Designing a minibinder against a RelE/StbE family toxin

The target is a bacterial type II toxin-antitoxin system mRNA interferase toxin of the RelE/StbE family.

Target sequence: MFQIRFLEKANHQLKKLEKNKTYKIQFKAVVKALAYLEQNPKHPSLKTHRYSGFSFVKKQVFEAYAQNHTSGAYRIFWYYGENNTIVIISITAHP

Starting binder sequence: QLSAAQQELLARSFSLSELLQLLQFFEELAEKNGSEETVAELEQLIEEIMNVMLLILRRIAKQNEGEEYEEDEDIEELFEEEEEEEEEQQQQQ

The two are predicted to dock like this:
């Protein structure tokens, strides 16, 4: 089981998404996806795969999906940190 | 109905993944039940579990305020640790 950490950008994006009632379904999907990442980043619902963006990150970046069967599925970009940590770079509908 | 103190206790006692498993169990029960009363009670429990998960995330977000990507810092710390260990061993021997 991993520890979740947020970079400042992801932290801000999560707070913004939480406050917007229009995106309540998408926000709940993101919360569930973060819980899956904590348990197992390879959980099938995440569709985790390598991502080539965020070139300032010198570790392999991964993309996971927060699917909820509605339009505007959010994506979670992350990398493996030290001490069994998952570091969240960005949480957004559009990378 | 959970009090604020009870919510904080749960948020310190359980992980996001444990709470997700419980939430999904109640969601499944709500889908299979035919009683409006039982479904309403299960939906209230689901919302309470979601609120506890949010408390965990808010705590993590607060602990990580200002976090930015740091490259190679751990490598520098390891070098400094190795040098200190070597000096201590030489002094002790």
């Amino acid at each position: 089981m991993f520890q979740i950490r947020f970079l400042e950008k992801a932290n801000h994006q999560l707070k913004k998404l939480e406050k917007n009632k229009t995106y309540k379904i998408q926000f709940k999907a993101v919360v569930k996806a973060l819980a899956y990442l904590e348990q197992n980043p390879k959980h099938p619902s995440l569709k985790t795969h390598r991502y080539s963006g965020f070139s300032f990150v010198k570790k392999q970046v991964f993309e996971a999906y927060a699917q909820n069967h509605t339009s505007g599925a959010y994506r979670i970009f992350w990398y493996y940190g030290e001490n069994n940590t998952i570091v969240i770079i960005s949480i957004t509908a559009h990378p | 109905q959970l009090s604020a103190a009870q919510q904080e206790l749960l948020a310190r006692s359980f992980s996001l993944s444990e709470l997700l498993q419980l939430l999904q169990f109640f969601e499944e029960l709500a889908e299979k039940n035919g009683s409006e009363e039982t479904v309403a009670e299960l939906e209230q429990l689901i919302e309470e579990i979601m609120n506890v998960m949010l408390l965990i995330l808010r705590r993590i977000a607060k602990q990580n305020e200002g976090e930015e990507y740091e490259e190679d810092e751990d490598i520098e710390e390891l070098f400094e640790e190795e040098e200190e260990e070597e000096e201590e061993q030489q002094q002790q021997q």

Every structure and every effect on binding described here is a computed prediction, not a measurement.

Problem: Does the starting binder bind the target better with p.Met50Leu?

Solution: No, it is predicted to bind worse. Met50, in the binder's third helix, lies against target Lys28 and Val31, whereas leucine reaches only Lys28. Elsewhere, binder Ser15 loses touch with target Met1, and binder Glu67 with target Leu7. Methionine's longer, unbranched chain probably spans this surface more easily. The starting design remains the incumbent, the design each new candidate is made from and compared with.

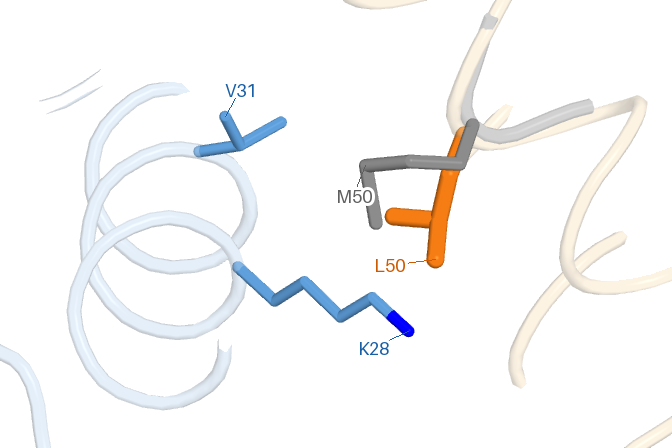
The p.Met50Leu mutation beside target Lys28 and Val31, with the old side chain in gray, the new one in orange and target residues in blue. Here and below, any dashes link polar atoms that lie close in one sampled model; the text counts only contacts that most of the models share.

Problem: How would p.Ser17Thr change the binder's engagement with the target?

Solution: It weakens the predicted engagement. Ser17, in the binder's second helix, makes backbone and side-chain hydrogen bonds to target Glu38 and rests against Gln39. Threonine keeps all of this and also touches target Met1, but the binder settles in a different position. The extra methyl group may be awkward to accommodate, though the contacts alone do not explain the loss. Ser17 stays.

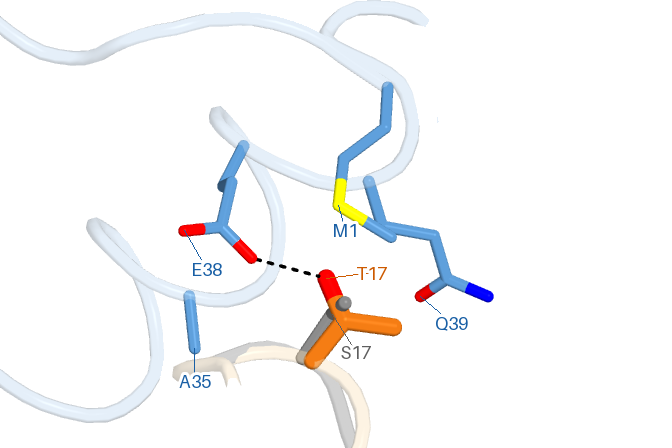
The p.Ser17Thr mutation with target Met1, Ala35, Glu38 and Gln39.

Problem: Is the p.Leu20Asn variant a weaker or stronger partner for the target?

Solution: Stronger, the prediction says. Leu20, in the binder's second helix, sits against target Lys32, Ala35 and Tyr36. Asparagine touches only Ala35, and the binder moves on the target. A more compact, polar residue may let the helix seat itself more comfortably, but that is an inference, since the position itself only loses contacts. This candidate becomes the incumbent, and Asn20 is carried forward.

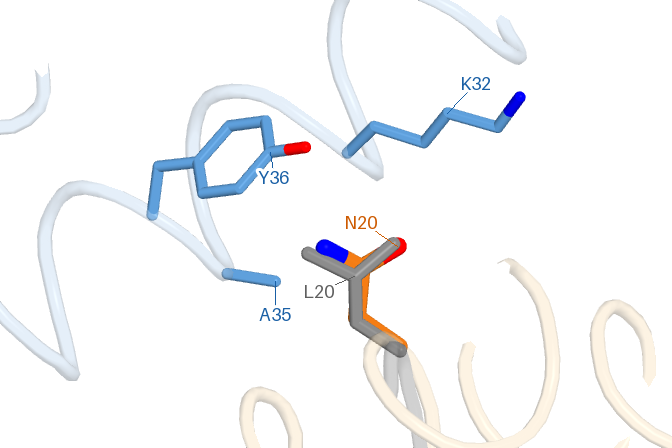
The p.Leu20Asn mutation with target Lys32, Ala35 and Tyr36.

Problem: With Asn20 in place, would p.Met50Leu disrupt binding to the target?

Solution: Yes, predicted binding suffers. Leucine again keeps target Lys28 and gives up Val31. The same loss in both backgrounds supports the idea that methionine's reach toward Val31 matters. The incumbent keeps Met50.

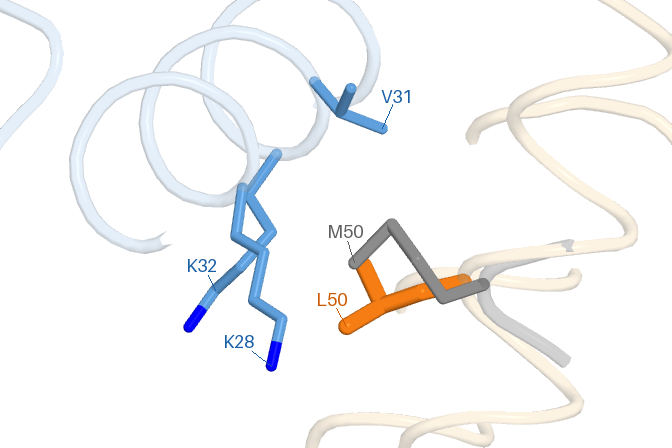
The p.Met50Leu mutation in the Asn20 background, with target Lys28, Val31 and Lys32.

Problem: Does the binder bind the target better with p.Leu54Thr?

Solution: Yes, it is expected to bind better. Leu54, in the binder's third helix, leans on target Phe27, and so does threonine, so the contacts do not account for the gain. Possibly a smaller side chain with both a methyl and a hydroxyl suits a spot between that aromatic ring and the charged target Glu18. The new incumbent carries Asn20 and Thr54.

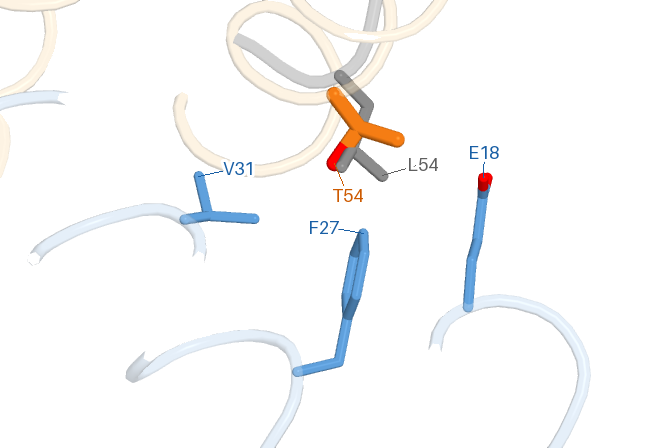
The p.Leu54Thr mutation with target Glu18, Phe27 and Val31.

Problem: How would p.Leu16Asp change the binder's engagement with the target?

Solution: It weakens the modelled engagement severely. In the incumbent, Leu16 of the second helix nestles against target Leu34 and Ala35, while its backbone hydrogen-bonds to target Glu38. With aspartate, no reliable bound arrangement emerges. A likely reason is that a carboxylate is costly to strip of water, and this nonpolar patch, with an acidic residue nearby, offers nothing in return. Leu16 is retained.

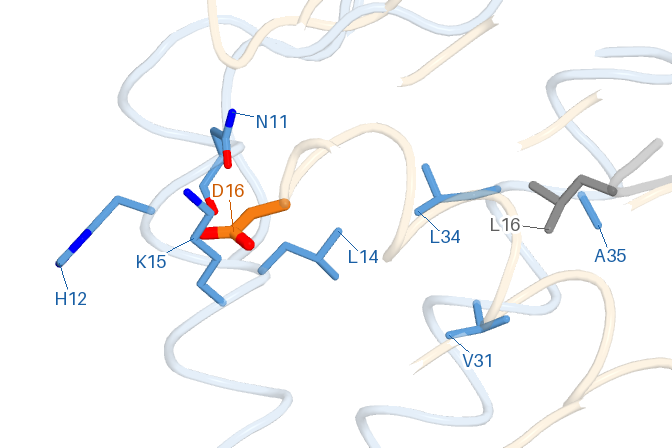
The p.Leu16Asp variant laid onto the incumbent's pose, with target residues including Val31, Leu34 and Ala35.

Problem: Is the p.Arg58Met variant a weaker or stronger partner for the target?

Solution: Apparently neither, as predicted binding is about the same. Arg58, in the binder's third helix, forms a salt bridge with target Glu18. Methionine cannot pair with a charge, but it lies against target Leu14, Glu18 and Phe27. The new packing seems to make up for the lost bridge. With no clear gain, the incumbent keeps Arg58.

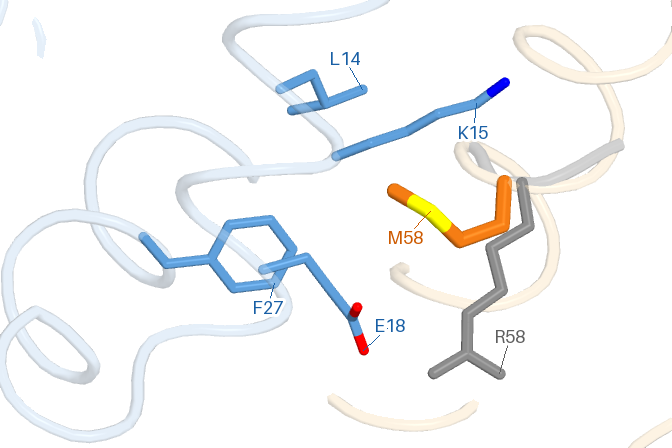
The p.Arg58Met mutation with target Leu14, Lys15, Glu18 and Phe27.

Problem: Would p.Ile75Val disrupt binding to the target?

Solution: No, binding looks undisturbed in the model. Position 75 is in the binder's fourth helix, and neither isoleucine nor valine there touches the target consistently. Trimming a carbon away from the interface presumably gives the target little to notice. The mutation is not carried forward.

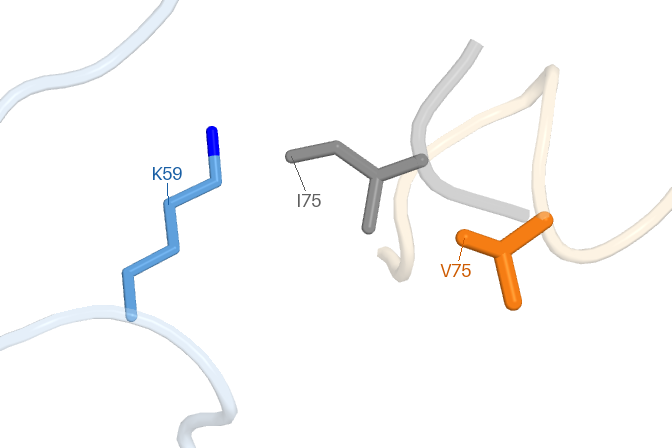
The p.Ile75Val mutation with target Lys59.

Problem: Does the binder bind the target better with p.Tyr69Ser?

Solution: No, the computed binding is worse. Tyr69, in the loop after the binder's third helix, fits against target Phe56, Val57 and Tyr79 and hydrogen-bonds to the backbone of target Lys58. Serine holds none of these, and the binder repositions. Binder Ile60 picks up target Ile4, but Met50 leaves target Lys32, Asn64 stops resting on target Phe6, and Ala61 loses its backbone hydrogen bond to target Asn11. Tyrosine appears to fasten the loop in a way that steadies distant contacts too, and it stays.

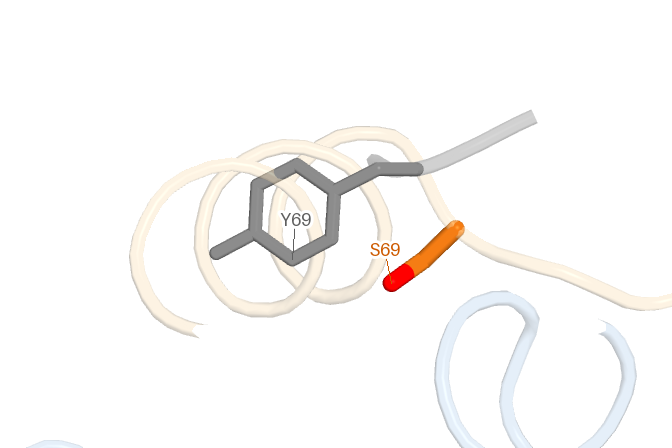
The p.Tyr69Ser mutation, with the old binder laid onto the new pose and no target residue near enough to draw.

Problem: How would p.Glu27Arg change the binder's engagement with the target?

Solution: It leaves predicted engagement essentially unchanged. Glu27, in the binder's second helix, forms a salt bridge with target Lys32, and arginine puts a positive charge beside that lysine instead. Binder Leu23 also parts from Lys32, and binder Glu47 loses its bridge to target Lys24. The contacts would suggest a penalty, but long charged side chains can often turn toward water, which may soften the repulsion. The incumbent is unchanged.

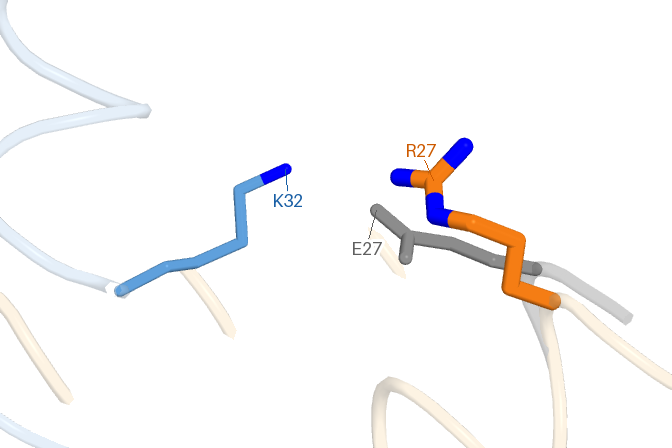
The p.Glu27Arg mutation with target Lys32.

Problem: Is the p.Tyr69Thr variant a weaker or stronger partner for the target?

Solution: Weaker, by prediction. Like serine, threonine finds no lasting hold where tyrosine meets target Phe56, Val57, Lys58 and Tyr79. The binder shifts and its Ile60 gains target Ile4, while the Met50 contact with target Lys32 and the Ala61 bond to target Asn11 disappear. So does the backbone hydrogen bond between binder Glu67 and target Glu8. A hydroxyl on a short side chain seems no substitute for one at the end of a ring. Tyr69 is kept.

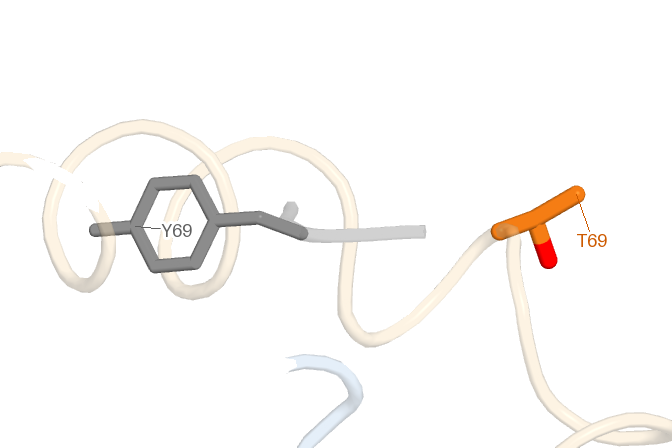
The p.Tyr69Thr mutation, with the old binder laid onto the new pose and no target residue within drawing range.

Problem: Would p.Glu65Phe disrupt binding to the target?

Solution: Yes, the model has it binding less well. Glu65, in the binder's loop, forms a salt bridge with target Lys15. Phenylalanine instead lies along target Phe6, Leu7, Glu8 and Asn11, and the binder is displaced. Binder Glu27 takes over from Glu47 in pairing with target Lys28, Met50 trades target Lys32 for Phe27, Thr54 reaches target Glu18, and Ala61 loses its bond to target Asn11. The ring's new contacts apparently do not repay the lost charge pair and the rearrangement. Glu65 remains.

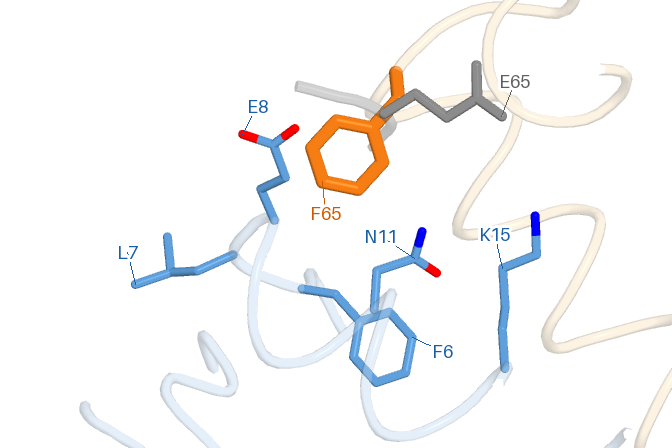
The p.Glu65Phe mutation with target Phe6, Leu7, Glu8, Asn11 and Lys15.

Problem: Does the binder bind the target better with p.Leu57Tyr?

Solution: No, worse binding is predicted. Leu57, in the binder's third helix, fits into a hydrophobic patch formed by target Phe6, Val31 and Leu34. Tyrosine keeps Phe6 but leaves Val31 and Leu34, meeting target Leu14 and Phe27 and hydrogen-bonding to Glu18. Binder Ala61 also gains contact with Phe6. A snug nonpolar fit against Val31 and Leu34 seems worth more than these additions, and the incumbent keeps Leu57.

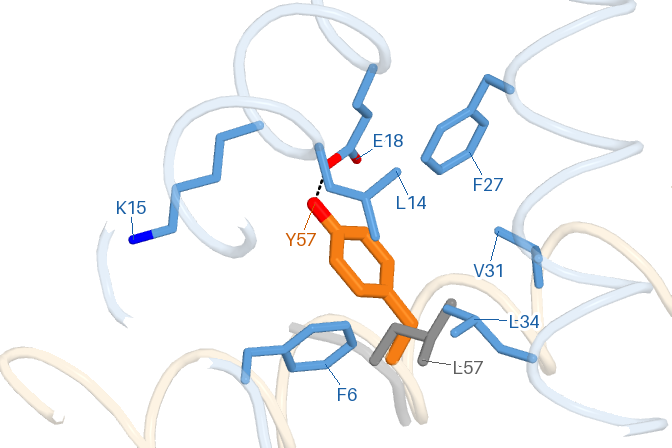
The p.Leu57Tyr mutation with target residues including Phe6, Leu14, Glu18, Phe27, Val31 and Leu34.

Problem: How would p.Tyr69Trp change the binder's engagement with the target?

Solution: It is expected to weaken engagement. Tryptophan is aromatic, yet it keeps none of tyrosine's contacts with target Phe56, Val57, Lys58 and Tyr79. As the binder moves, its Glu65 gains a hydrogen bond to target Asn11, but Asn64 loses its packing against target Phe6 and Glu67 its backbone bond to target Glu8. The larger ring system probably cannot match tyrosine's shape or the placement of its hydroxyl. The candidate is set aside.

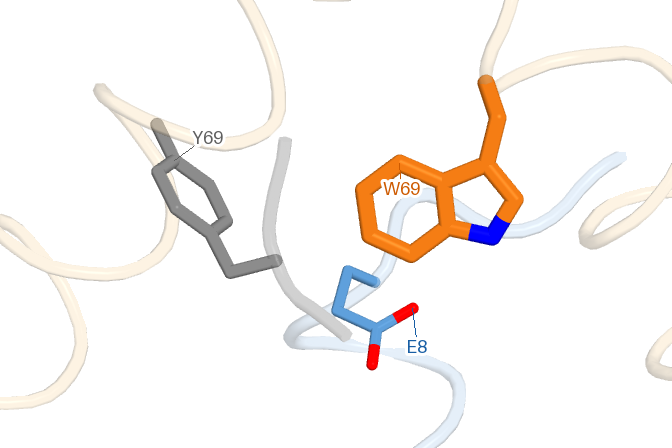
The p.Tyr69Trp mutation, with the old binder laid onto the new pose and target Glu8 drawn.

Problem: Is the p.Tyr69Leu variant a weaker or stronger partner for the target?

Solution: Weaker, it appears from the model. Leucine also fails to stay on tyrosine's site, and the binder changes position. Its Ile60 gains target Ile4, while Met50, Asn64 and Glu67 lose contacts with target Lys32, Phe6 and Glu8, respectively. Small polar, large aromatic and aliphatic replacements all fall short, suggesting that this site needs ring and hydroxyl together. Tyr69 stays in the incumbent.

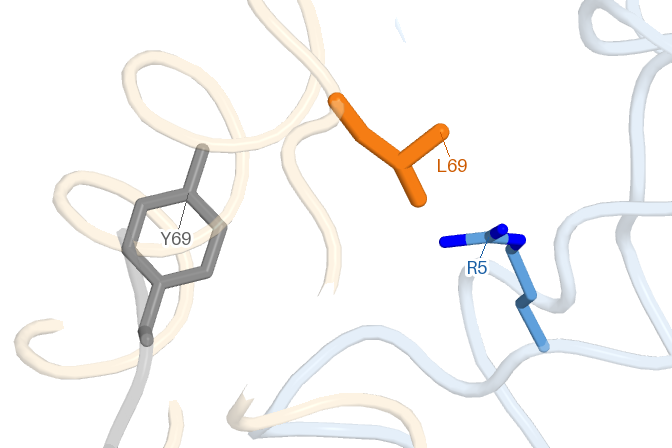
The p.Tyr69Leu mutation, with the old binder laid onto the new pose and target Arg5 drawn.

Problem: Would p.Leu57Glu disrupt binding to the target?

Solution: Yes, predicted binding is badly disrupted, and the binder cannot be placed on the target with any certainty. Glutamate would bring a negative charge to the nonpolar patch of target Phe6, Val31 and Leu34. Tyrosine fits imperfectly here, but burying a charge appears far more costly. Leu57 is retained.

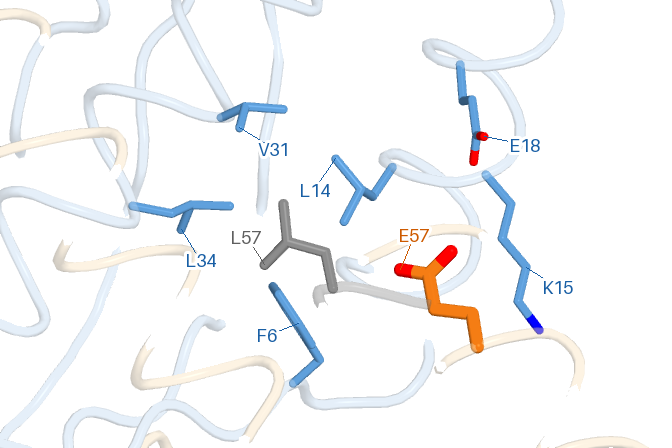
The p.Leu57Glu variant laid onto the incumbent's pose, with target residues including Phe6, Val31 and Leu34.

Problem: Does the binder bind the target better with p.Ile75Thr?

Solution: No, the prediction is about the same. Like isoleucine and valine, threonine at this fourth-helix position has no regular contact with the target, which probably explains why added polarity matters so little. The incumbent stands.

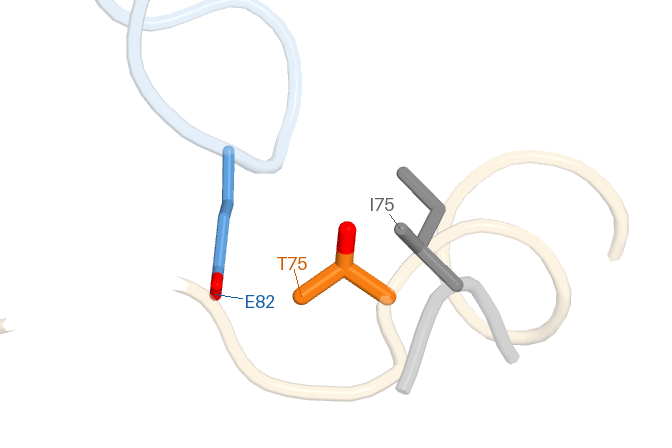
The p.Ile75Thr mutation, with the old binder laid onto the new pose and target Glu82 drawn.

The best design overall carries p.Leu20Asn and p.Leu54Thr. It is predicted to bind better than the starting design, and its interface is modelled with confidence.

Final binder sequence: QLSAAQQELLARSFSLSELNQLLQFFEELAEKNGSEETVAELEQLIEEIMNVMTLILRRIAKQNEGEEYEEDEDIEELFEEEEEEEEEQQQQQ

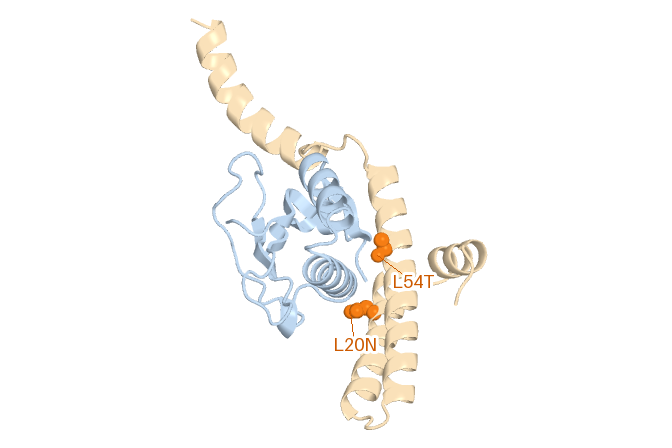
The whole final complex, with the target in pale blue, the binder in pale orange and the side chains that differ from the start as orange spheres.

The predictions favor a binder that covers the target's hydrophobic patches with well-fitting nonpolar side chains. That means binder Leu16 on target Leu34 and Ala35, binder Leu57 on target Phe6, Val31 and Leu34, and the long, flexible binder Met50 across target Lys28, Val31 and Lys32. In the binder's loop they favor Tyr69, which rests on target Phe56, Val57 and Tyr79 and bonds to the Lys58 backbone.

Around these anchors, the predictions prefer small polar residues on the binder: Ser17 at target Glu38, Asn20 at target Ala35 and Thr54 at target Phe27. Salt bridges vary in importance. Binder Glu65, paired with target Lys15, does better than phenylalanine, whereas binder positions 27 and 58 tolerate the replacements tried, as does position 75 away from the interface.

Above all, the predictions argue against an acidic residue at binder position 16 or 57. They also discourage replacing Tyr69, shortening Met50, and adding bulk at positions 17, 57 or 65, even when the larger side chain makes new contacts.